Mutations in an antibody Fv designed against Pseudoalteromonas FliT

The target was the flagellar protein FliT from Pseudoalteromonas, possibly a single domain of it. The site was a largely helical surface combining hydrophobic, polar and charged side chains.

Target sequence: MSAELAHIEATLNKLDAACQAGELEEAQCLFIQIDKQLRTTLTADVLADSEQAQQSALVIFNHIQSIMSQLQQEKSAVAKELSQVIGNKKKIKAYKNI

Starting Fv: VH: QVQLQESGPGLVKPSETLSLTCTVSGFLDEDDNVHWVRQAPGKGLEWLGVIEYSGSAEYNTPFTSRLTISVDTSKNQFSLKLSSVTAADTAVYYCARQMLLAFDHWGQGTLVTVSS VL: EIVLTQSPDFQSVTPKEKVTITCRASQSVFNVLHWYQQKPDQSPKLLIKHANILESGIPSRFSGSGSGTDFTLTINSLEAEDAATYYCQQYLGSPGTFGQGTKLEIK

Computed backbone of the complex, before any changes:
Amino acid sequence: MSAELAHIEATLNKLDAACQAGELEEAQCLFIQIDKQLRTTLTADVLADSEQAQQSALVIFNHIQSIMSQLQQEKSAVAKELSQVIGNKKKIKAYKNI
Amino acid sequence: QVQLQESGPGLVKPSETLSLTCTVSGFLDEDDNVHWVRQAPGKGLEWLGVIEYSGSAEYNTPFTSRLTISVDTSKNQFSLKLSSVTAADTAVYYCARQMLLAFDHWGQGTLVTVSS
Amino acid sequence: EIVLTQSPDFQSVTPKEKVTITCRASQSVFNVLHWYQQKPDQSPKLLIKHANILESGIPSRFSGSGSGTDFTLTINSLEAEDAATYYCQQYLGSPGTFGQGTKLEIK
């Protein structure tokens, strides 16, 4: 459990760095990875049974919200593309193959 | 862009199996999750379950004995089967895509009426 | 199961007024609380994700706030097209749940 939570936090740090550096392809892959990690690790049952998991979840979800808020406020072409392309994974795969 | 479209028969007899298909376009990936949600006439939204592109599914507790959700990746199709239906299963059925735990894309919905 | 309770169930409002809808969760959902708009005979549409992040293409008169168990959707200066039913939703894991809905009508 704590190893899984630490892994999510590390992935979020990578996502944050990729977003700030304008690394569109990397950021998109990390969004997908985090979505999967959240679904499998931070379930309501896990959070109900562990105060440590609750504290880690608070940090994780605040970090996610912060990243999305920053992307929403930025007007750069990269931030706009990240906001739009997260919903289109087929376009993301095309970028990976370049 | 991402588009989802539900299809299936509009009328199902009591005790039979309701079968629906959700066809997805605009993306197809082993990381895609599709949720099924229904809405009885004049009522609120009810979550039925979720499926990963891998075929791993989870169901809302009341439906675990009657509900099967599956995926056919060669056709970009997700399927729902609800057995032993009654009038209480009359609803509009939606499929929706998950991103960061929110449902950001929804199909148009398909009405299924359960009637003798 | 996390129960989401919305208030009010129904509200009749005048254009240009400020509207506030609340959602209370039976246990903490952190900021993982989402809002949807559903107009008659249409599918739900995501408005706000993670408590306060406005979805692309949604007018700025919509805003969200809250964390933990208490959340608010605000419409600043209601327009006629905002007549709809609004739902809050969470999915931290199975099962996902929705609030019972808040119907807004225009006077």

All structures and effects are computational, with each outcome decided by prediction rather than by an assay. Binder residues carry H: or L: for the heavy or light chain, target residues have no prefix, and numbering is sequential along each chain. Each variant was made from and compared with the current lead, initially the starting Fv.

The predicted effect of H:E52D+H:L100F on binding was neutral, and the starting Fv was retained. In CDR-H3, phenylalanine kept leucine's contacts with F31 and D35 and also reached I34, I64 and M68. In CDR-H2, the shorter aspartate lost the salt bridge to R39, and another between H:D32 and K89 disappeared. Added packing may have offset the lost charge pairs.

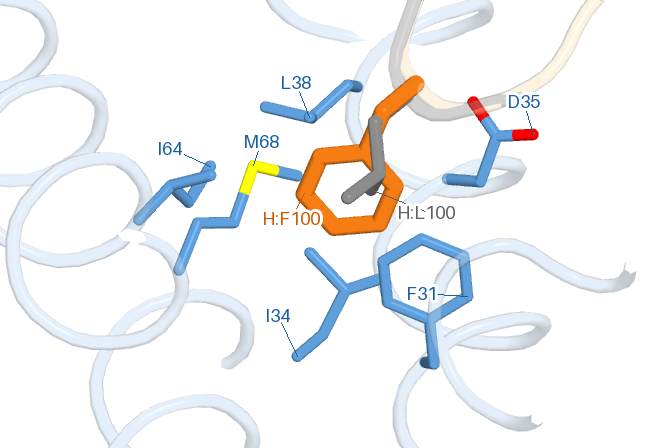
H:L100F beside F31, I34, D35, I64 and M68, with the old side chain gray, the new one orange and target residues blue. Here and below, any dashes link polar atoms that lie close in one sampled model; a bond that most other predictions lack is treated as absent in the text.

With H:N33D+L:G93L, predicted affinity rose, and this variant became the current lead. In CDR-H1, asparagine had simply rested against R39, whereas aspartate added a salt bridge. In CDR-L3, glycine had only grazed A44, whereas leucine supplied a nonpolar side chain against T43, A44 and L47. Either mutation could have helped, and their contributions were not separated.

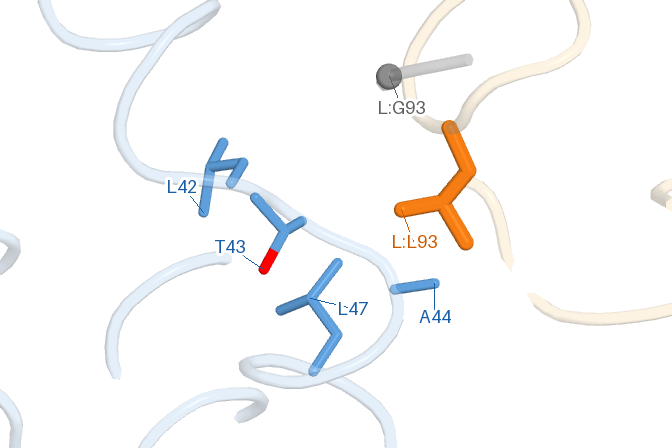
L:G93L beside L42, T43, A44 and L47.

Modelled binding for H:L100Y+H:L101Y was far weaker than for the current lead. These CDR-H3 leucines had contacted F31 and D35, and F61, respectively. The variant could not be placed reliably on FliT, perhaps because two larger, hydroxyl-bearing rings did not fit this mostly nonpolar surface.

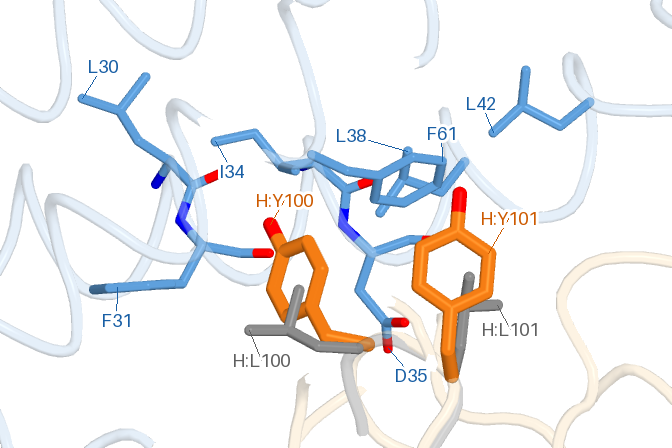
H:L100Y+H:L101Y overlaid on the earlier design's pose, with F31, D35, L38 and F61.

Variant L:H50E+L:L92Y gave a large loss of predicted affinity. L:H50 in CDR-L2 had lain against M68 with its backbone hydrogen-bonded to Q65, while L:L92 in CDR-L3 had touched L47 and F61. No dependable complex emerged, so a charge beside methionine and crowding near F61 remained only possible causes.

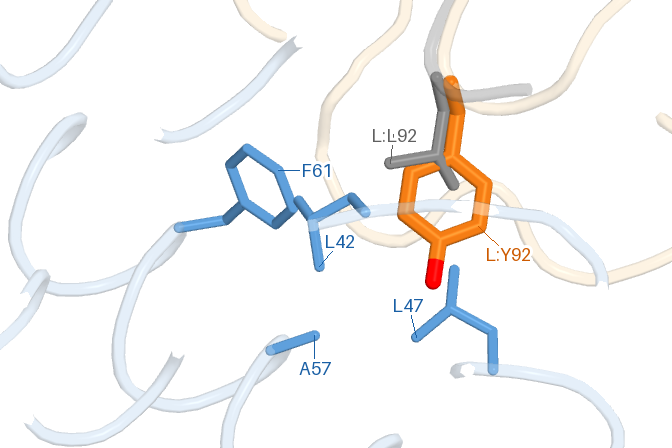
L:L92Y overlaid on the earlier design's pose, with L42, L47, A57 and F61.

The computed effect of H:L100T+L:F30R on binding was strongly unfavorable. L:F30 in CDR-L1 had spread across Q54, A57, L58 and F61, and H:L100 had met F31 and D35. The new arrangement was uncertain, but a charged arginine and a small polar threonine plausibly removed hydrophobic packing from both chains.

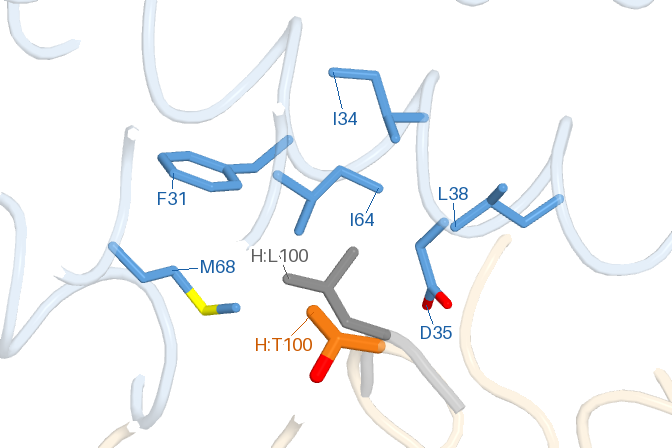
H:L100T overlaid on the earlier design's pose, with F31, I34, D35 and L38.

With H:F27H+L:H50L, predicted affinity stayed about where it was, and neither mutation was kept. Leucine at L:50 packed against I64 instead of M68 and preserved the backbone hydrogen bond to Q65, suggesting that histidine was not essential there. In CDR-H1, a glancing contact between H:F27 and K89 gave way to histidine against K91.

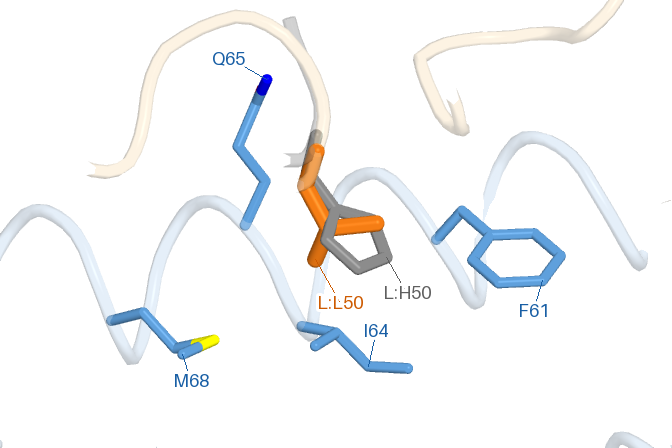
L:H50L beside F61, I64, Q65 and M68.

Expected binding strength for H:D32P+L:I53P was about level with that of the current lead, which was retained. Proline in CDR-L2 covered Q65, M68 and S69 as isoleucine had, although neighboring L:N52 lost its hydrogen bond to Q65. Proline in CDR-H1 gave up the salt bridge to K89. These polar interactions may have mattered little, or been offset by new packing from H:E30 and L:H50.

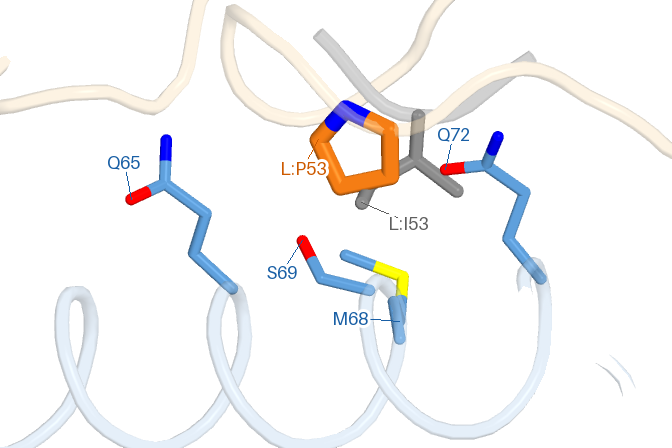
L:I53P beside Q65, M68, S69 and Q72.

Variant H:D33W+H:V50D showed near parity in predicted affinity and was not carried forward. Tryptophan still lay against R39 but could not pair with its charge. Meanwhile, aspartate at H:50, a CDR-H2 position previously without stable target contact, formed its own salt bridge to R39. The arginine's acidic partner could apparently come from either loop.

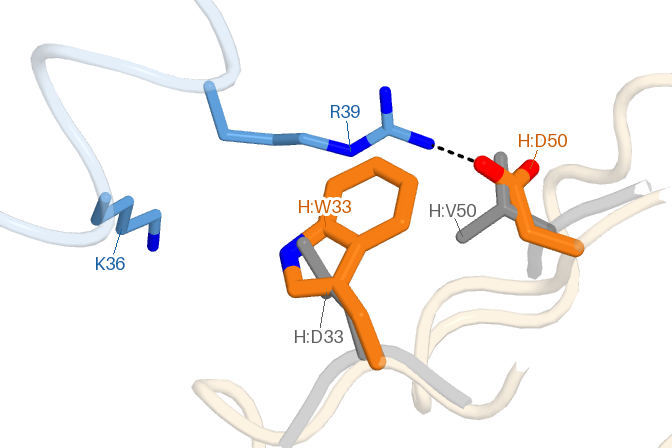
H:D33W+H:V50D beside K36 and R39.

The predicted effect of L:N31D+L:L54D on binding was highly unfavorable. L:N31 in CDR-L1 had contacted F61 and Q65 and hydrogen-bonded to the F61 backbone, while L:L54 in CDR-L2 had bonded to Q72 through its own backbone. The variant had no trustworthy placement. Aspartate cannot replace an amide as a donor to a backbone carbonyl, which offered one explanation, though the added negative charge could also have contributed.

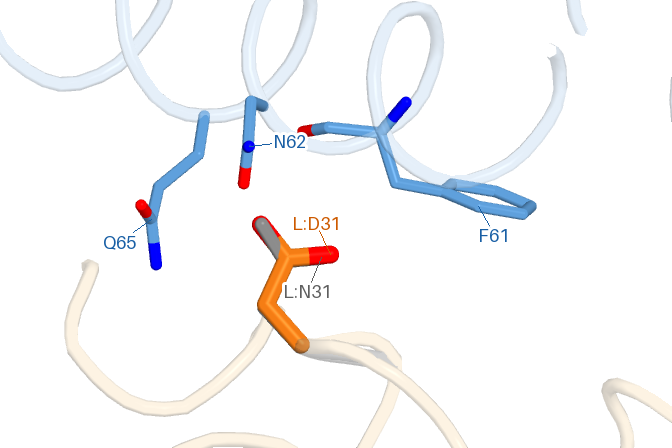
L:N31D overlaid on the earlier design's pose, with F61, N62 and Q65.

With H:E30S+L:L54T, modelled affinity was essentially unchanged, and the current lead stood. Threonine preserved the hydrogen bond to Q72, as suited an interaction made by the binder's main chain. Position H:30 in CDR-H1 stayed peripheral, skimming K36 as glutamate and I32 as serine.

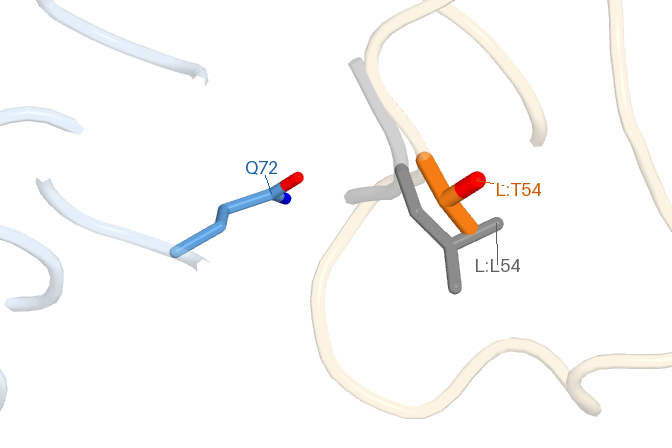
L:L54T beside Q72.

Computed binding strength for H:L28N+H:D31N was similar to that of the current lead, and these CDR-H1 mutations were not adopted. Asparagine at H:31 kept the contact with I32 and added a hydrogen bond from its backbone to R39, without evident benefit. Position H:28 went from no stable contact to a marginal one with I32.

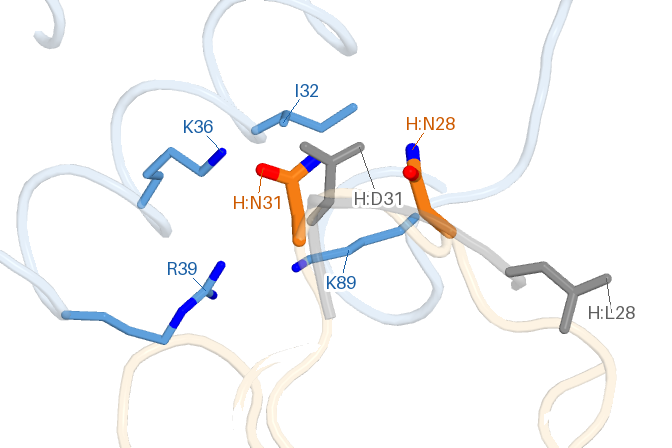
H:L28N+H:D31N beside I32, K36, R39 and K89.

Variant H:L100F+L:L93Y produced a loss of predicted affinity. Phenylalanine added contacts with I34, L38, I64 and M68, but adjacent H:L101 left F61. Tyrosine at L:93 retained A44 and L47 and lost T43. Because H:L100F had earlier been part of a neutral pair, the tyrosine or the combination may have been responsible. Broader contact at one position did not ensure a better design.

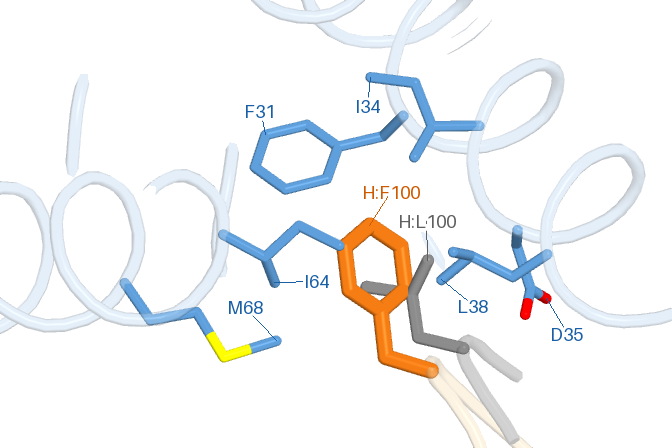
H:L100F beside F31, I34, D35, L38, I64 and M68.

The modelled effect of H:L28E+H:M99Y on binding was markedly unfavorable. H:M99 in CDR-H3 had touched F31 and K89, whereas H:L28 had no steady partner. The complex was too uncertain to reveal new contacts. A poorly accommodated tyrosine was one possibility, and a further acid in the already acidic CDR-H1 was another.

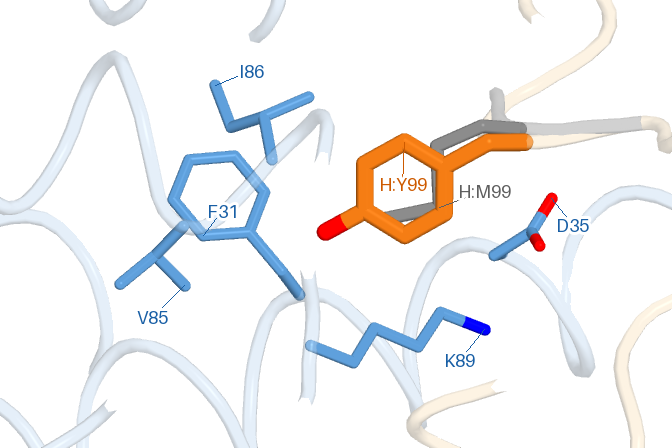
H:M99Y overlaid on the earlier design's pose, with F31, D35, I86 and K89.

With L:L54N+L:L93R, predicted affinity fell. Asparagine maintained the backbone hydrogen bond to Q72, but arginine only brushed L47 where leucine had covered T43, A44 and L47. The loss of this packing was the likelier cause, since a long charged side chain is a poor match for a small, mostly nonpolar patch.

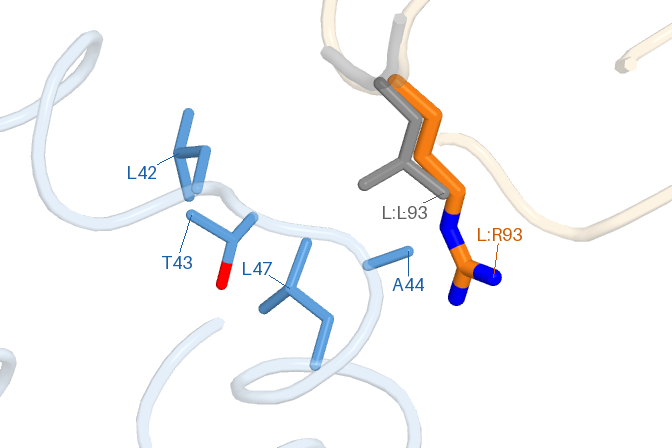
L:L93R beside L42, T43, A44 and L47.

Expected binding strength for H:L28Q+H:E52Y roughly matched that of the current lead, which stayed in place. Glutamine brought the previously unengaged H:28 against K93, while tyrosine lost the salt bridge and nearly all contact with R39. H:D33 remained available to that arginine, which may have made H:E52 dispensable.

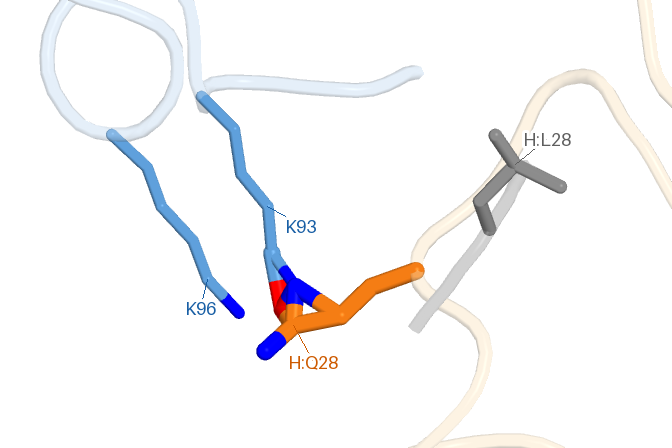
H:L28Q beside K93 and K96.

Variant H:L100W+L:L54Q showed a steep loss of predicted affinity. With no reliable complex, the fate of the H:L100 contacts with F31 and D35, and of the L:L54 bond to Q72, was unknown. That bond had survived two other polar substitutions, so suspicion fell mainly on the bulk of tryptophan.

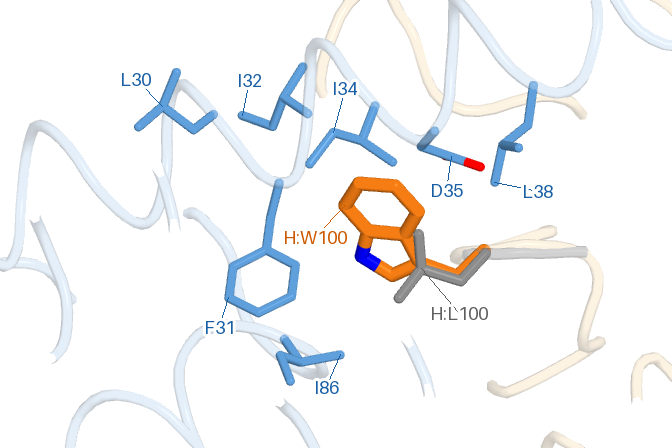
H:L100W overlaid on the earlier design's pose, with F31, I34, D35 and L38.

The predicted effect of H:M99F+L:S94K on binding was favorable, and this variant became the current lead. Methionine had contacted F31 and K89, whereas phenylalanine lay along F31, I32 and D35, setting a rigid nonpolar ring against the helix. Neither serine nor lysine at L:94 in CDR-L3 made stable target contact. Phenylalanine was thus the more plausible contributor, although it was not tested alone.

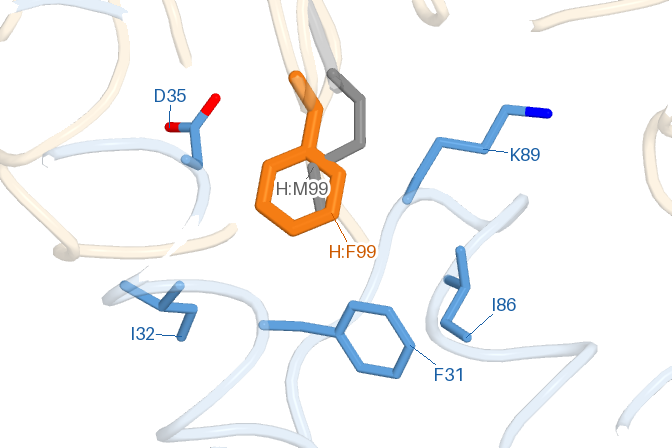
H:M99F beside F31, I32, D35, I86 and K89.

With H:F27M+L:V32Y, computed affinity fell sharply. H:F27 had rested against K93, and L:V32 in CDR-L1 against F61. No binding arrangement could be assigned with confidence. Several binder side chains already surrounded F61, so tyrosine may not have fitted in valine's place, though a cost from removing the H:27 ring could not be excluded.

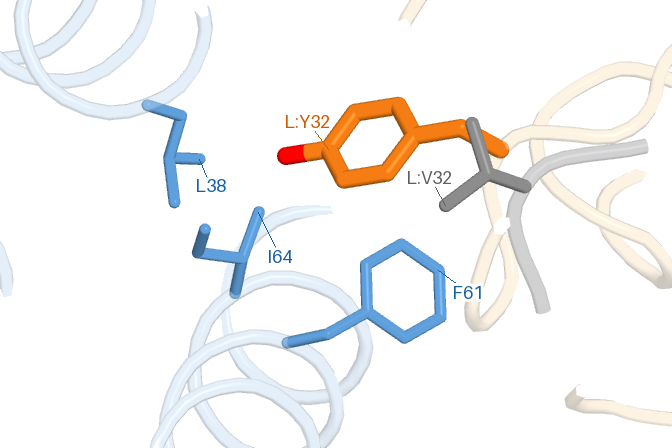
L:V32Y overlaid on the earlier design's pose, with L38, F61 and I64.

The best design overall carried H:N33D+H:M99F+L:G93L+L:S94K. It was predicted to bind far better than the starting Fv, and its interface was modelled with confidence.

Final Fv: VH: QVQLQESGPGLVKPSETLSLTCTVSGFLDEDDDVHWVRQAPGKGLEWLGVIEYSGSAEYNTPFTSRLTISVDTSKNQFSLKLSSVTAADTAVYYCARQFLLAFDHWGQGTLVTVSS VL: EIVLTQSPDFQSVTPKEKVTITCRASQSVFNVLHWYQQKPDQSPKLLIKHANILESGIPSRFSGSGSGTDFTLTINSLEAEDAATYYCQQYLLKPGTFGQGTKLEIK

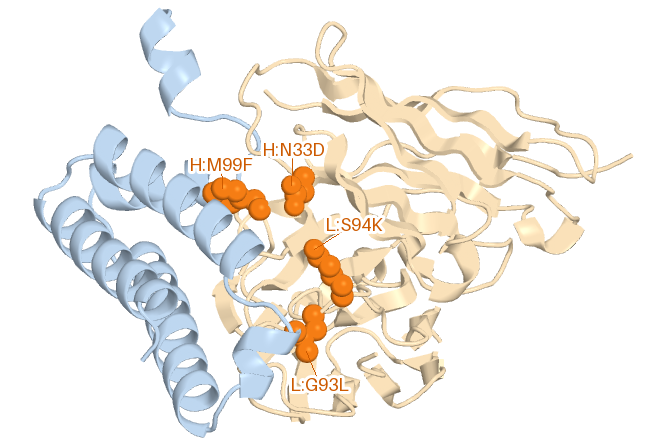
The final complex, with FliT pale blue, the Fv pale orange and side chains differing from the start as orange spheres.

Overall, the predictions favored closely fitted hydrophobic side chains over two helical stretches of FliT. In the final design, H:F99 and H:L100 together covered F31, I32, I34 and D35, while H:L101, L:F30, L:V32 and L:L92 gathered around F61. Leucine at L:93 extended this surface to A44. Among polar features, the predictions favored an acidic partner for R39, supplied by H:D33, and retention of the L:N31 amide beside the F61 backbone. Several peripheral CDR-H1 positions accepted substitutions, as did L:50, L:53 and L:54 with leucine, proline and threonine, respectively.

Because mutations came in pairs, preferences at single positions remained inferences. With that limit, the predictions argued against tyrosine at H:99, H:100, H:101, L:32, L:92 and L:93, against tryptophan or threonine at H:100, against arginine at L:30 or L:93, and against acids at L:31, L:50 and L:54. They favored nonpolar residues sized to the hydrophobic surface, with negative charge placed where FliT offered a basic partner.